The target was a glutaredoxin domain-containing protein from unclassified Caudoviricetes.

Target sequence: MIEVYTSPSCPKCAAIKMYLDAQKVNYLEKSVTVEKFMGELVAQNILTVPVVKYGDKICTGFNKKFLDGVIQDVRCNKNN

Starting nanobody, numbered sequentially along the chain: EVQLVESGGGLVQAGGSLRLSCVASGIDVSLESMAWYRQPPGNERDWVATILDDYEDYADSVKGRFTVSRDNAKNTLYLQMNSLEPEDTATYYCWDIDNDIWGQGTLVTVSS

Here is the predicted structure of the unmutated complex.
Amino acid sequence: MIEVYTSPSCPKCAAIKMYLDAQKVNYLEKSVTVEKFMGELVAQNILTVPVVKYGDKICTGFNKKFLDGVIQDVRCNKNN
Amino acid sequence: EVQLVESGGGLVQAGGSLRLSCVASGIDVSLESMAWYRQPPGNERDWVATILDDYEDYADSVKGRFTVSRDNAKNTLYLQMNSLEPEDTATYYCWDIDNDIWGQGTLVTVSS
Repeated sequence: MIEVYTSPSCPKCAAIKMYLDAQKVNYLEKSVTVEKFMGELVAQNILTVPVVKYGDKICTGFNKKFLDGVIQDVRCNKNN
Repeated sequence: EVQLVESGGGLVQAGGSLRLSCVASGIDVSLESMAWYRQPPGNERDWVATILDDYEDYADSVKGRFTVSRDNAKNTLYLQMNSLEPEDTATYYCWDIDNDIWGQGTLVTVSS
């Protein structure tokens, strides 16, 4: 499951969600307004959103190349 | 260095049309993830439209009236605005999502 760490009023977070929705790929949104999810990022020394995570793969910010890679991985796993 | 320069703003009467331009340098607009945002006077910046590859989407308030497009030869992103309403009055910003670069904005004023 693709995980997206977000905050309110975040254009890059909105762009990631919009792109994943357009690609028809499911994801779990983890808002940092929830202390648990903020704590997960801090534990990894990540102090910014958005963050996209899929298994061992993690990227901060909007990175379309990274997003395309994790989308492909999800689609390959789903068809197997 | 990435630069975005918006133009085409101005004063228009309600029901009128304008086309905004966002001329880019340092990137290829045809390959970038791009968006239009607007900031009404005294308010927060609001999403208007996004273009990602072949996907485009619009805020509900502008659907059917606004169209985002690209001109590869001119390296320019456009926002065609039709059937303008006073509520469309704002400073319009072009955004390169991939590089996180914003333009300076162009002011659109729609009079009743």

Every structure and outcome here is a computational prediction, and none has been measured in the laboratory.

## Mutant 1: position 50

We began in the binder's CDR2 with T50P, which was far inferior to the starting design by the score. The threonine had rested against the target's M18, whereas the mutant could not be placed reliably on the target. Proline restricts the backbone and lacks an amide hydrogen, so it may have distorted this stretch. The starting design remained our baseline.

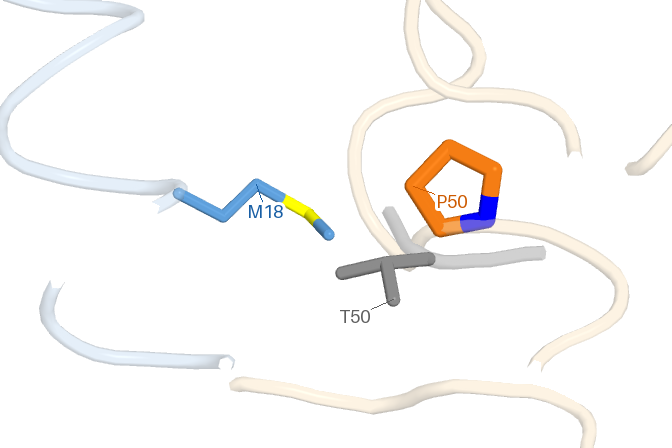
T50P laid onto the earlier design's pose near target M18, with the old side chain gray, the new one orange and target residues blue. Dashes in these pictures mark polar contacts in a single prediction; the text goes by what most predictions agree on, which may be fewer bonds.

## Mutant 2: positions 98 and 100

D98Y and D100N, together in CDR3, underperformed badly in silico and were dropped. D98 had only grazed the target's F62 and K64, but D100 had lain against its K12 and formed a salt bridge there. No dependable binding mode emerged. Removing two negative charges near target lysines was a plausible cause, though we could not separate the substitutions.

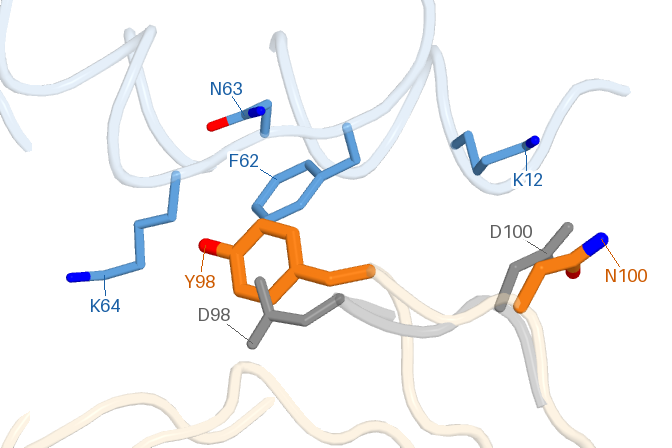
D98Y and D100N laid onto the earlier design's pose, with target K12, F62, N63 and K64.

## Mutant 3: position 57

With D57F in CDR2, the modelled interface improved. The aspartate had hardly reached the target's M18, while the phenylalanine packed against both M18 and A22. The binder's Y55 lost its own contact with M18, but an aromatic ring apparently suited this nonpolar patch of helix better than a charge did. D57F entered the baseline.

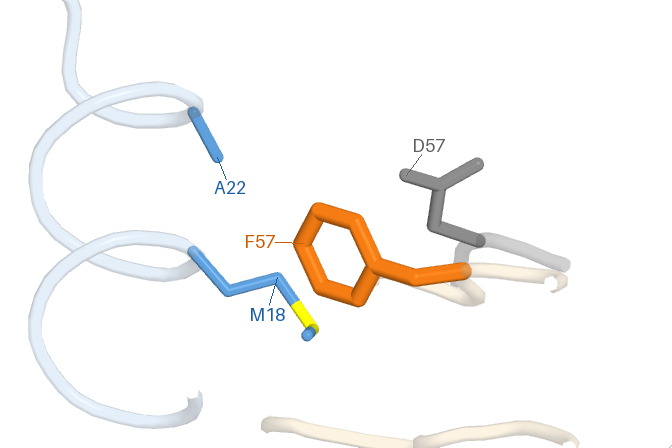
D57F beside target M18 and A22.

## Mutant 4: positions 50 and 55

The CDR2 pair T50I and Y55R was predicted to be severely damaging. In the baseline, T50 met the target's M18 and Y55 its A22; in the mutant, the whole arrangement became uncertain. Extra bulk at 50 or a charge in place of the ring at 55 could have been responsible. We kept neither.

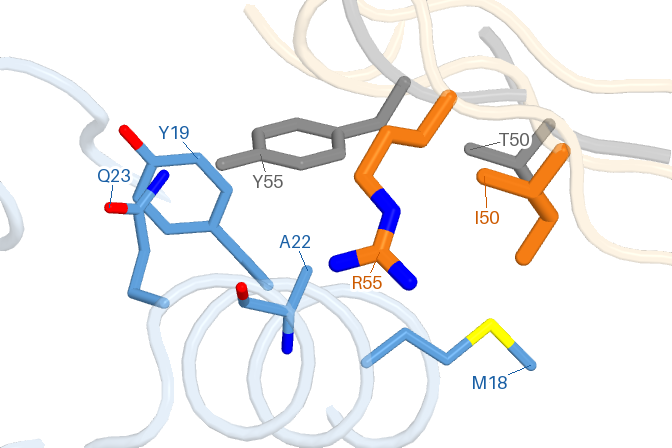
T50I and Y55R with target M18, Y19, A22 and Q23.

## Mutant 5: position 52

L52N, also in CDR2, fell far below the baseline by the score. The leucine had packed against two aromatic residues of the target, Y19 and F62, and with asparagine the model found no convincing complex. A short polar amide was probably a poor partner for those rings, so leucine stayed.

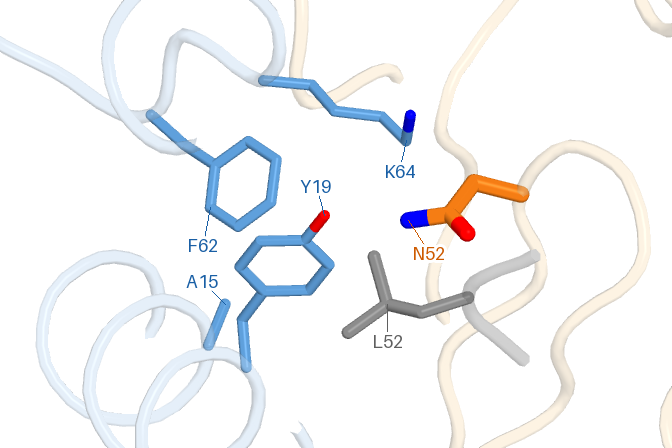
L52N with target A15, Y19, F62 and K64.

## Mutant 6: positions 50 and 53

Combining T50H and D53Q in CDR2 made the modelled interface deteriorate sharply, and both were discarded. T50 had touched the target's M18, and D53 had formed a salt bridge with its K64. The mutant's placement was unreliable. Histidine may have crowded the methionine, and glutamine could not supply the charge, but their separate effects were unknown.

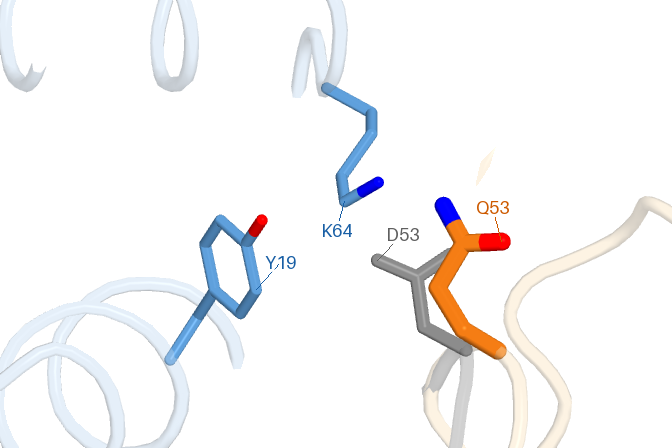
D53Q laid onto the earlier design's pose, with target Y19 and K64.

## Mutant 7: position 95

Back in CDR3, W95M underperformed by a wide margin in silico. The tryptophan had covered the target's P11 and K12, and without it no trustworthy docking remained. Methionine is hydrophobic too, but it presumably could not replace a broad, flat ring against the proline and lysine. We retained W95.

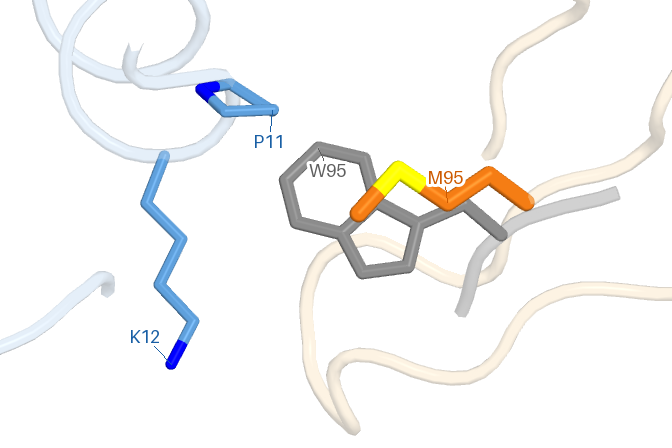
W95M beside target P11 and K12.

## Mutant 8: positions 52 and 100

L52V in CDR2 with D100S in CDR3 was greatly inferior by the score and went no further. L52 had engaged the target's Y19 and F62, while D100 had provided packing and a salt bridge at its K12. The mutant gave no credible complex. Either valine's shorter reach or serine's lack of charge could have mattered.

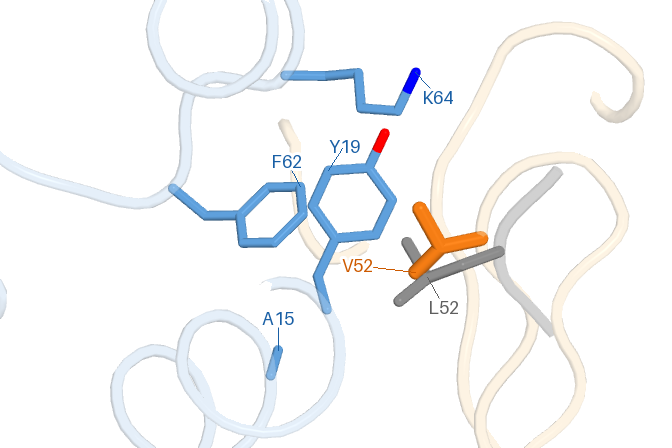
L52V with target A15, Y19, F62 and K64.

## Mutant 9: position 52

L52Y was predicted to be highly damaging. Leucine's packing against the target's Y19 and F62 gave way to an unresolved binding mode. Aromatic neighbors can welcome another ring, but here tyrosine may have been too large, rigid or polar for the space. The baseline was unchanged.

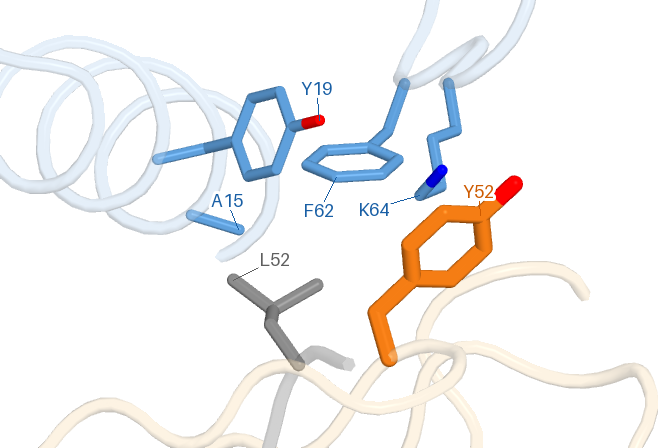
L52Y with target A15, Y19, F62 and K64.

## Mutant 10: positions 98 and 99

The CDR3 substitutions D98E and N99L together outperformed the baseline in silico. Where D98 had only brushed the target's F62 and K64, E98 packed against F62 and N63 and hydrogen-bonded to the K64 backbone. Glutamate's extra carbon plausibly brought this target loop within reach.

Position 99 made no stable target contact before or after, and the binder lost packing from D100 to target K12 and from W102 to target P11. The new contacts pointed to E98, but neither substitution was tried alone. We carried both forward.

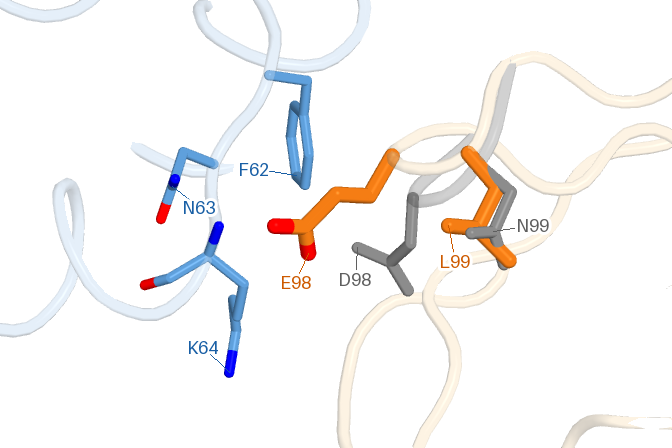
D98E and N99L with target F62, N63 and K64.

## Mutant 11: position 55

The modelled interface deteriorated greatly with Y55S in CDR2. In this baseline, tyrosine lay against the target's Y19 and A22, whereas serine made only a glancing contact with A22. The small side chain probably left too much of the helix uncovered, and we set it aside.

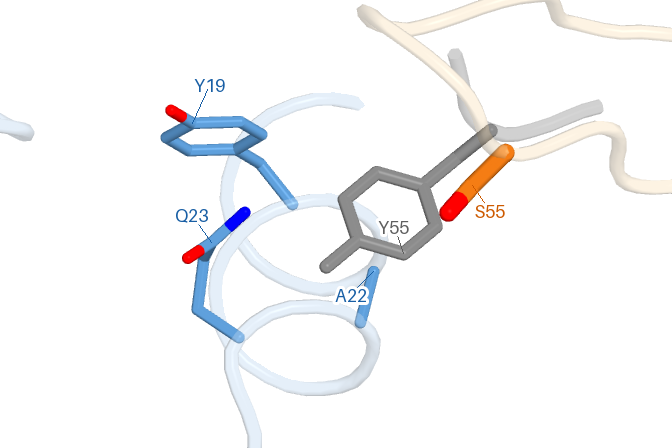
Y55S beside target Y19, A22 and Q23.

## Mutant 12: position 55

Y55L was predicted to be tolerated, about level with the baseline. Tyrosine's packing on the target's Y19 and A22 became light contact with Y19, A22 and Q23. Elsewhere, the binder's D53 lost a hydrogen bond to target Y19, while D100 regained packing against target K12. These changes may have balanced out. With no clear gain, tyrosine stayed.

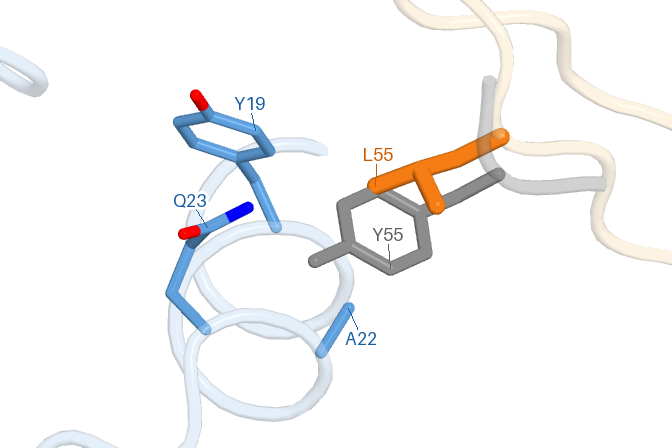
Y55L beside target Y19, A22 and Q23.

## Mutant 13: position 52

By the score, L52Q was much inferior. Glutamine kept leucine's contact with the target's Y19 but lost the one with F62, and renewed packing of the binder's D100 against target K12 did not compensate. As with asparagine, a polar amide seemed ill suited to this aromatic site. It was not retained.

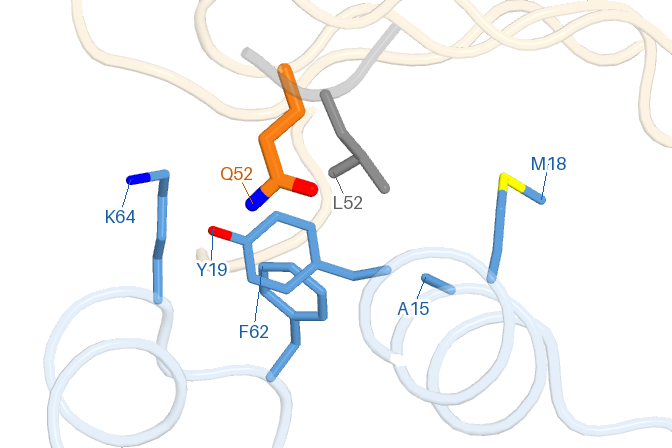
L52Q with target A15, M18, Y19, F62 and K64.

## Mutant 14: position 52

L52M was predicted to be advantageous. Methionine preserved leucine's packing against the target's Y19 and F62 and extended it to A15. Taken with the earlier mutants, this suggested a site that preferred a nonpolar chain with enough length and flexibility to fit among the rings. M52 joined the baseline.

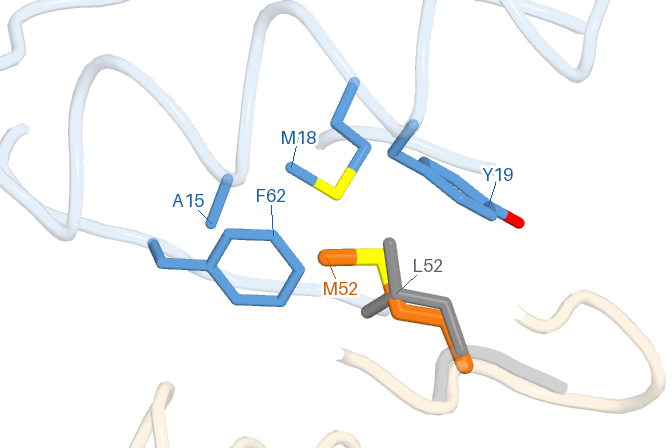
L52M with target A15, M18, Y19 and F62.

## Mutant 15: position 55

Y55V underperformed heavily in silico and was rejected. Tyrosine had rested on the target's A22, but valine held no lasting target contact. The binder's D53 also lost its hydrogen bond to target Y19, although that had happened with the tolerated leucine too. Valine's shorter reach was therefore the likelier explanation.

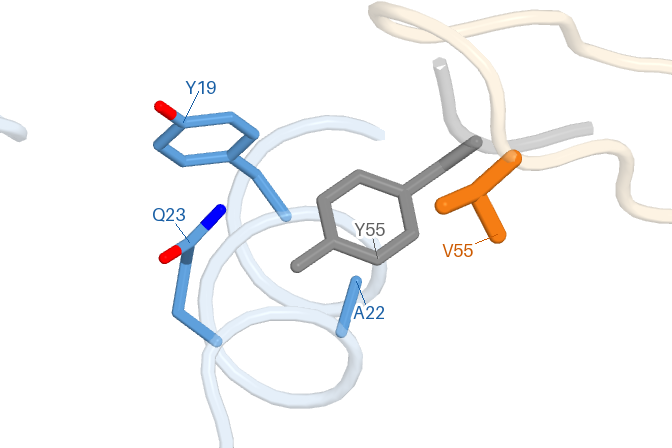
Y55V near target Y19, A22 and Q23.

## Mutant 16: position 98

With E98K in CDR3, the modelled interface deteriorated steeply. Glutamate had packed against the target's F62 and N63 and bonded to its K64 backbone; lysine merely skimmed F62. The hydrogen bond from binder D53 to target Y19 disappeared as well. Lysine's side chain cannot accept a hydrogen bond as glutamate's can, and the target's K64 may have repelled it. We kept E98.

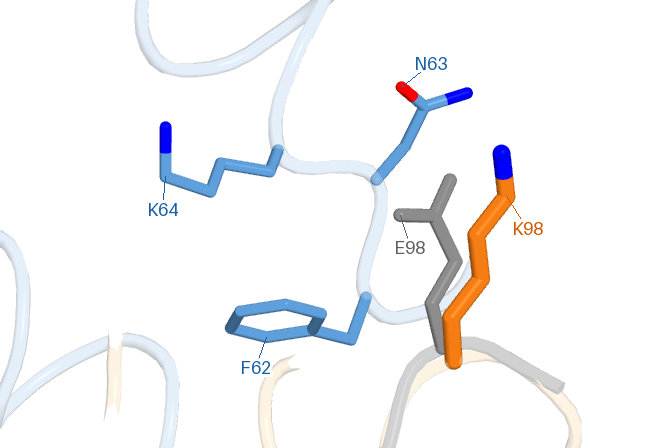
E98K with target F62, N63 and K64.

## Mutant 17: position 55

Y55R, this time alone, was inferior by the score. Arginine maintained tyrosine's packing on the target's A22 and added a hydrogen bond to that residue's backbone. However, the binder's S33 lost contact with target F62, and D53 lost its bond to target Y19. Arginine's reach may explain why it fared less badly than serine or valine, but the baseline stood.

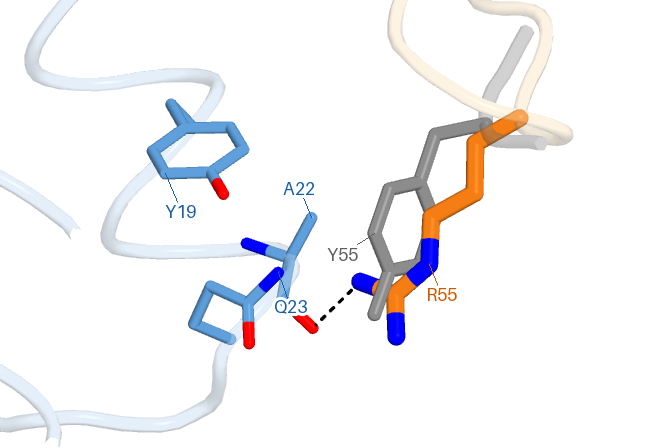
Y55R beside target Y19, A22 and Q23.

## Mutant 18: position 33

In CDR1, S33T was predicted to be very damaging. Both serine and threonine packed against the target's F62, so that contact did not explain the result. Farther away, the binder's T50 lost contact with target M18, and E98 lost its bond to the target's K64 backbone. The added methyl group may have shifted the fit, and serine stayed.

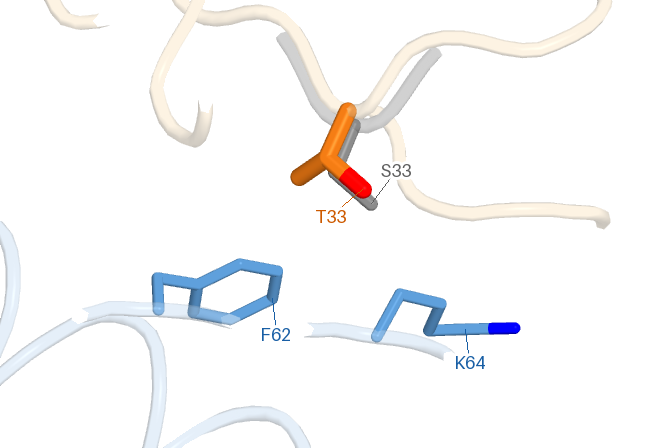
S33T with target F62 and K64.

## Mutant 19: position 53

D53N in CDR2 strongly underperformed in silico and was not adopted. Aspartate had hydrogen-bonded to the target's Y19 and formed a salt bridge with its K64. Asparagine hydrogen-bonded to both, but the salt bridge was gone, as was the bond from binder E98 to the K64 backbone. Since the two side chains have similar shapes, the negative charge appeared to be what mattered.

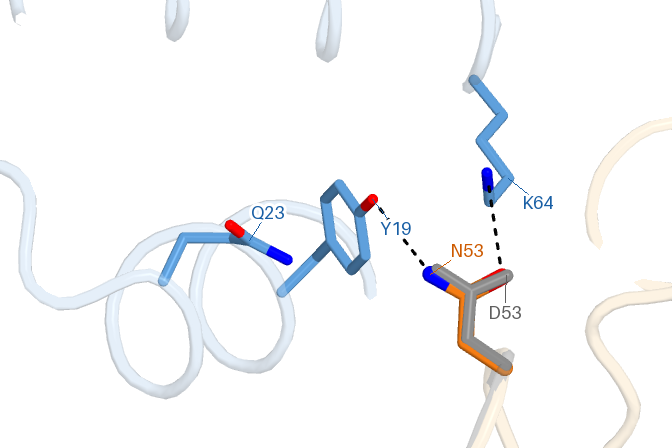
D53N with target Y19, Q23 and K64.

## What the predictions favored

The best design overall carried L52M, D57F, D98E and N99L. It was far superior to the starting nanobody by the score, and its interface was modelled with confidence.

Final sequence: EVQLVESGGGLVQAGGSLRLSCVASGIDVSLESMAWYRQPPGNERDWVATIMDDYEFYADSVKGRFTVSRDNAKNTLYLQMNSLEPEDTATYYCWDIELDIWGQGTLVTVSS

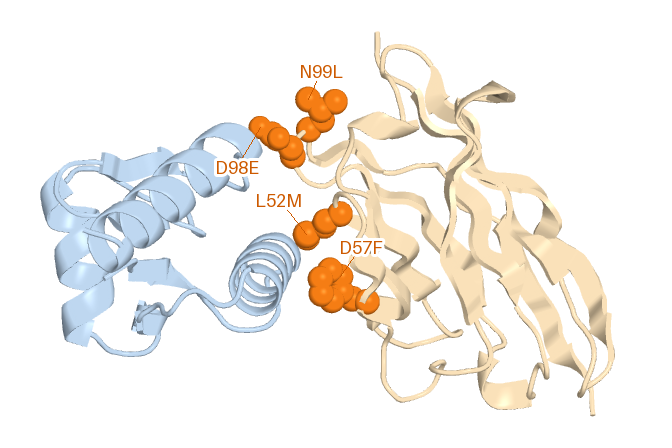
The whole final complex, with the target pale blue, the binder pale orange and side chains that differ from the start as orange spheres.

So what did this target want? The predictions favored nonpolar coverage of its helical face: a flexible methionine at binder position 52 against target A15, Y19 and F62, and an aromatic ring at 57 against target M18 and A22. At 55, tyrosine or leucine suited the surface around target A22. The broad ring of W95 was preferred over target P11 and K12. The binder's Y37, W47 and I97, never varied, added packing against target P11, M18, and A15 with F62, respectively.

Near the target's lysines, the predictions favored acidic side chains. The binder's D53 paired with K64, E98 reached the K64 backbone, and D100 paired with K12, though D100 was only ever replaced alongside another substitution. Small residues were preferred at binder positions 33 and 50, with serine against target F62 and threonine against target M18.

The predictions argued against amides or tyrosine at 52, short side chains or arginine at 55, methionine at 95, proline at 50 and even one extra methyl group at 33. They also argued against neutralizing D53 or reversing the charge of E98, the two binder residues that held the target's K64.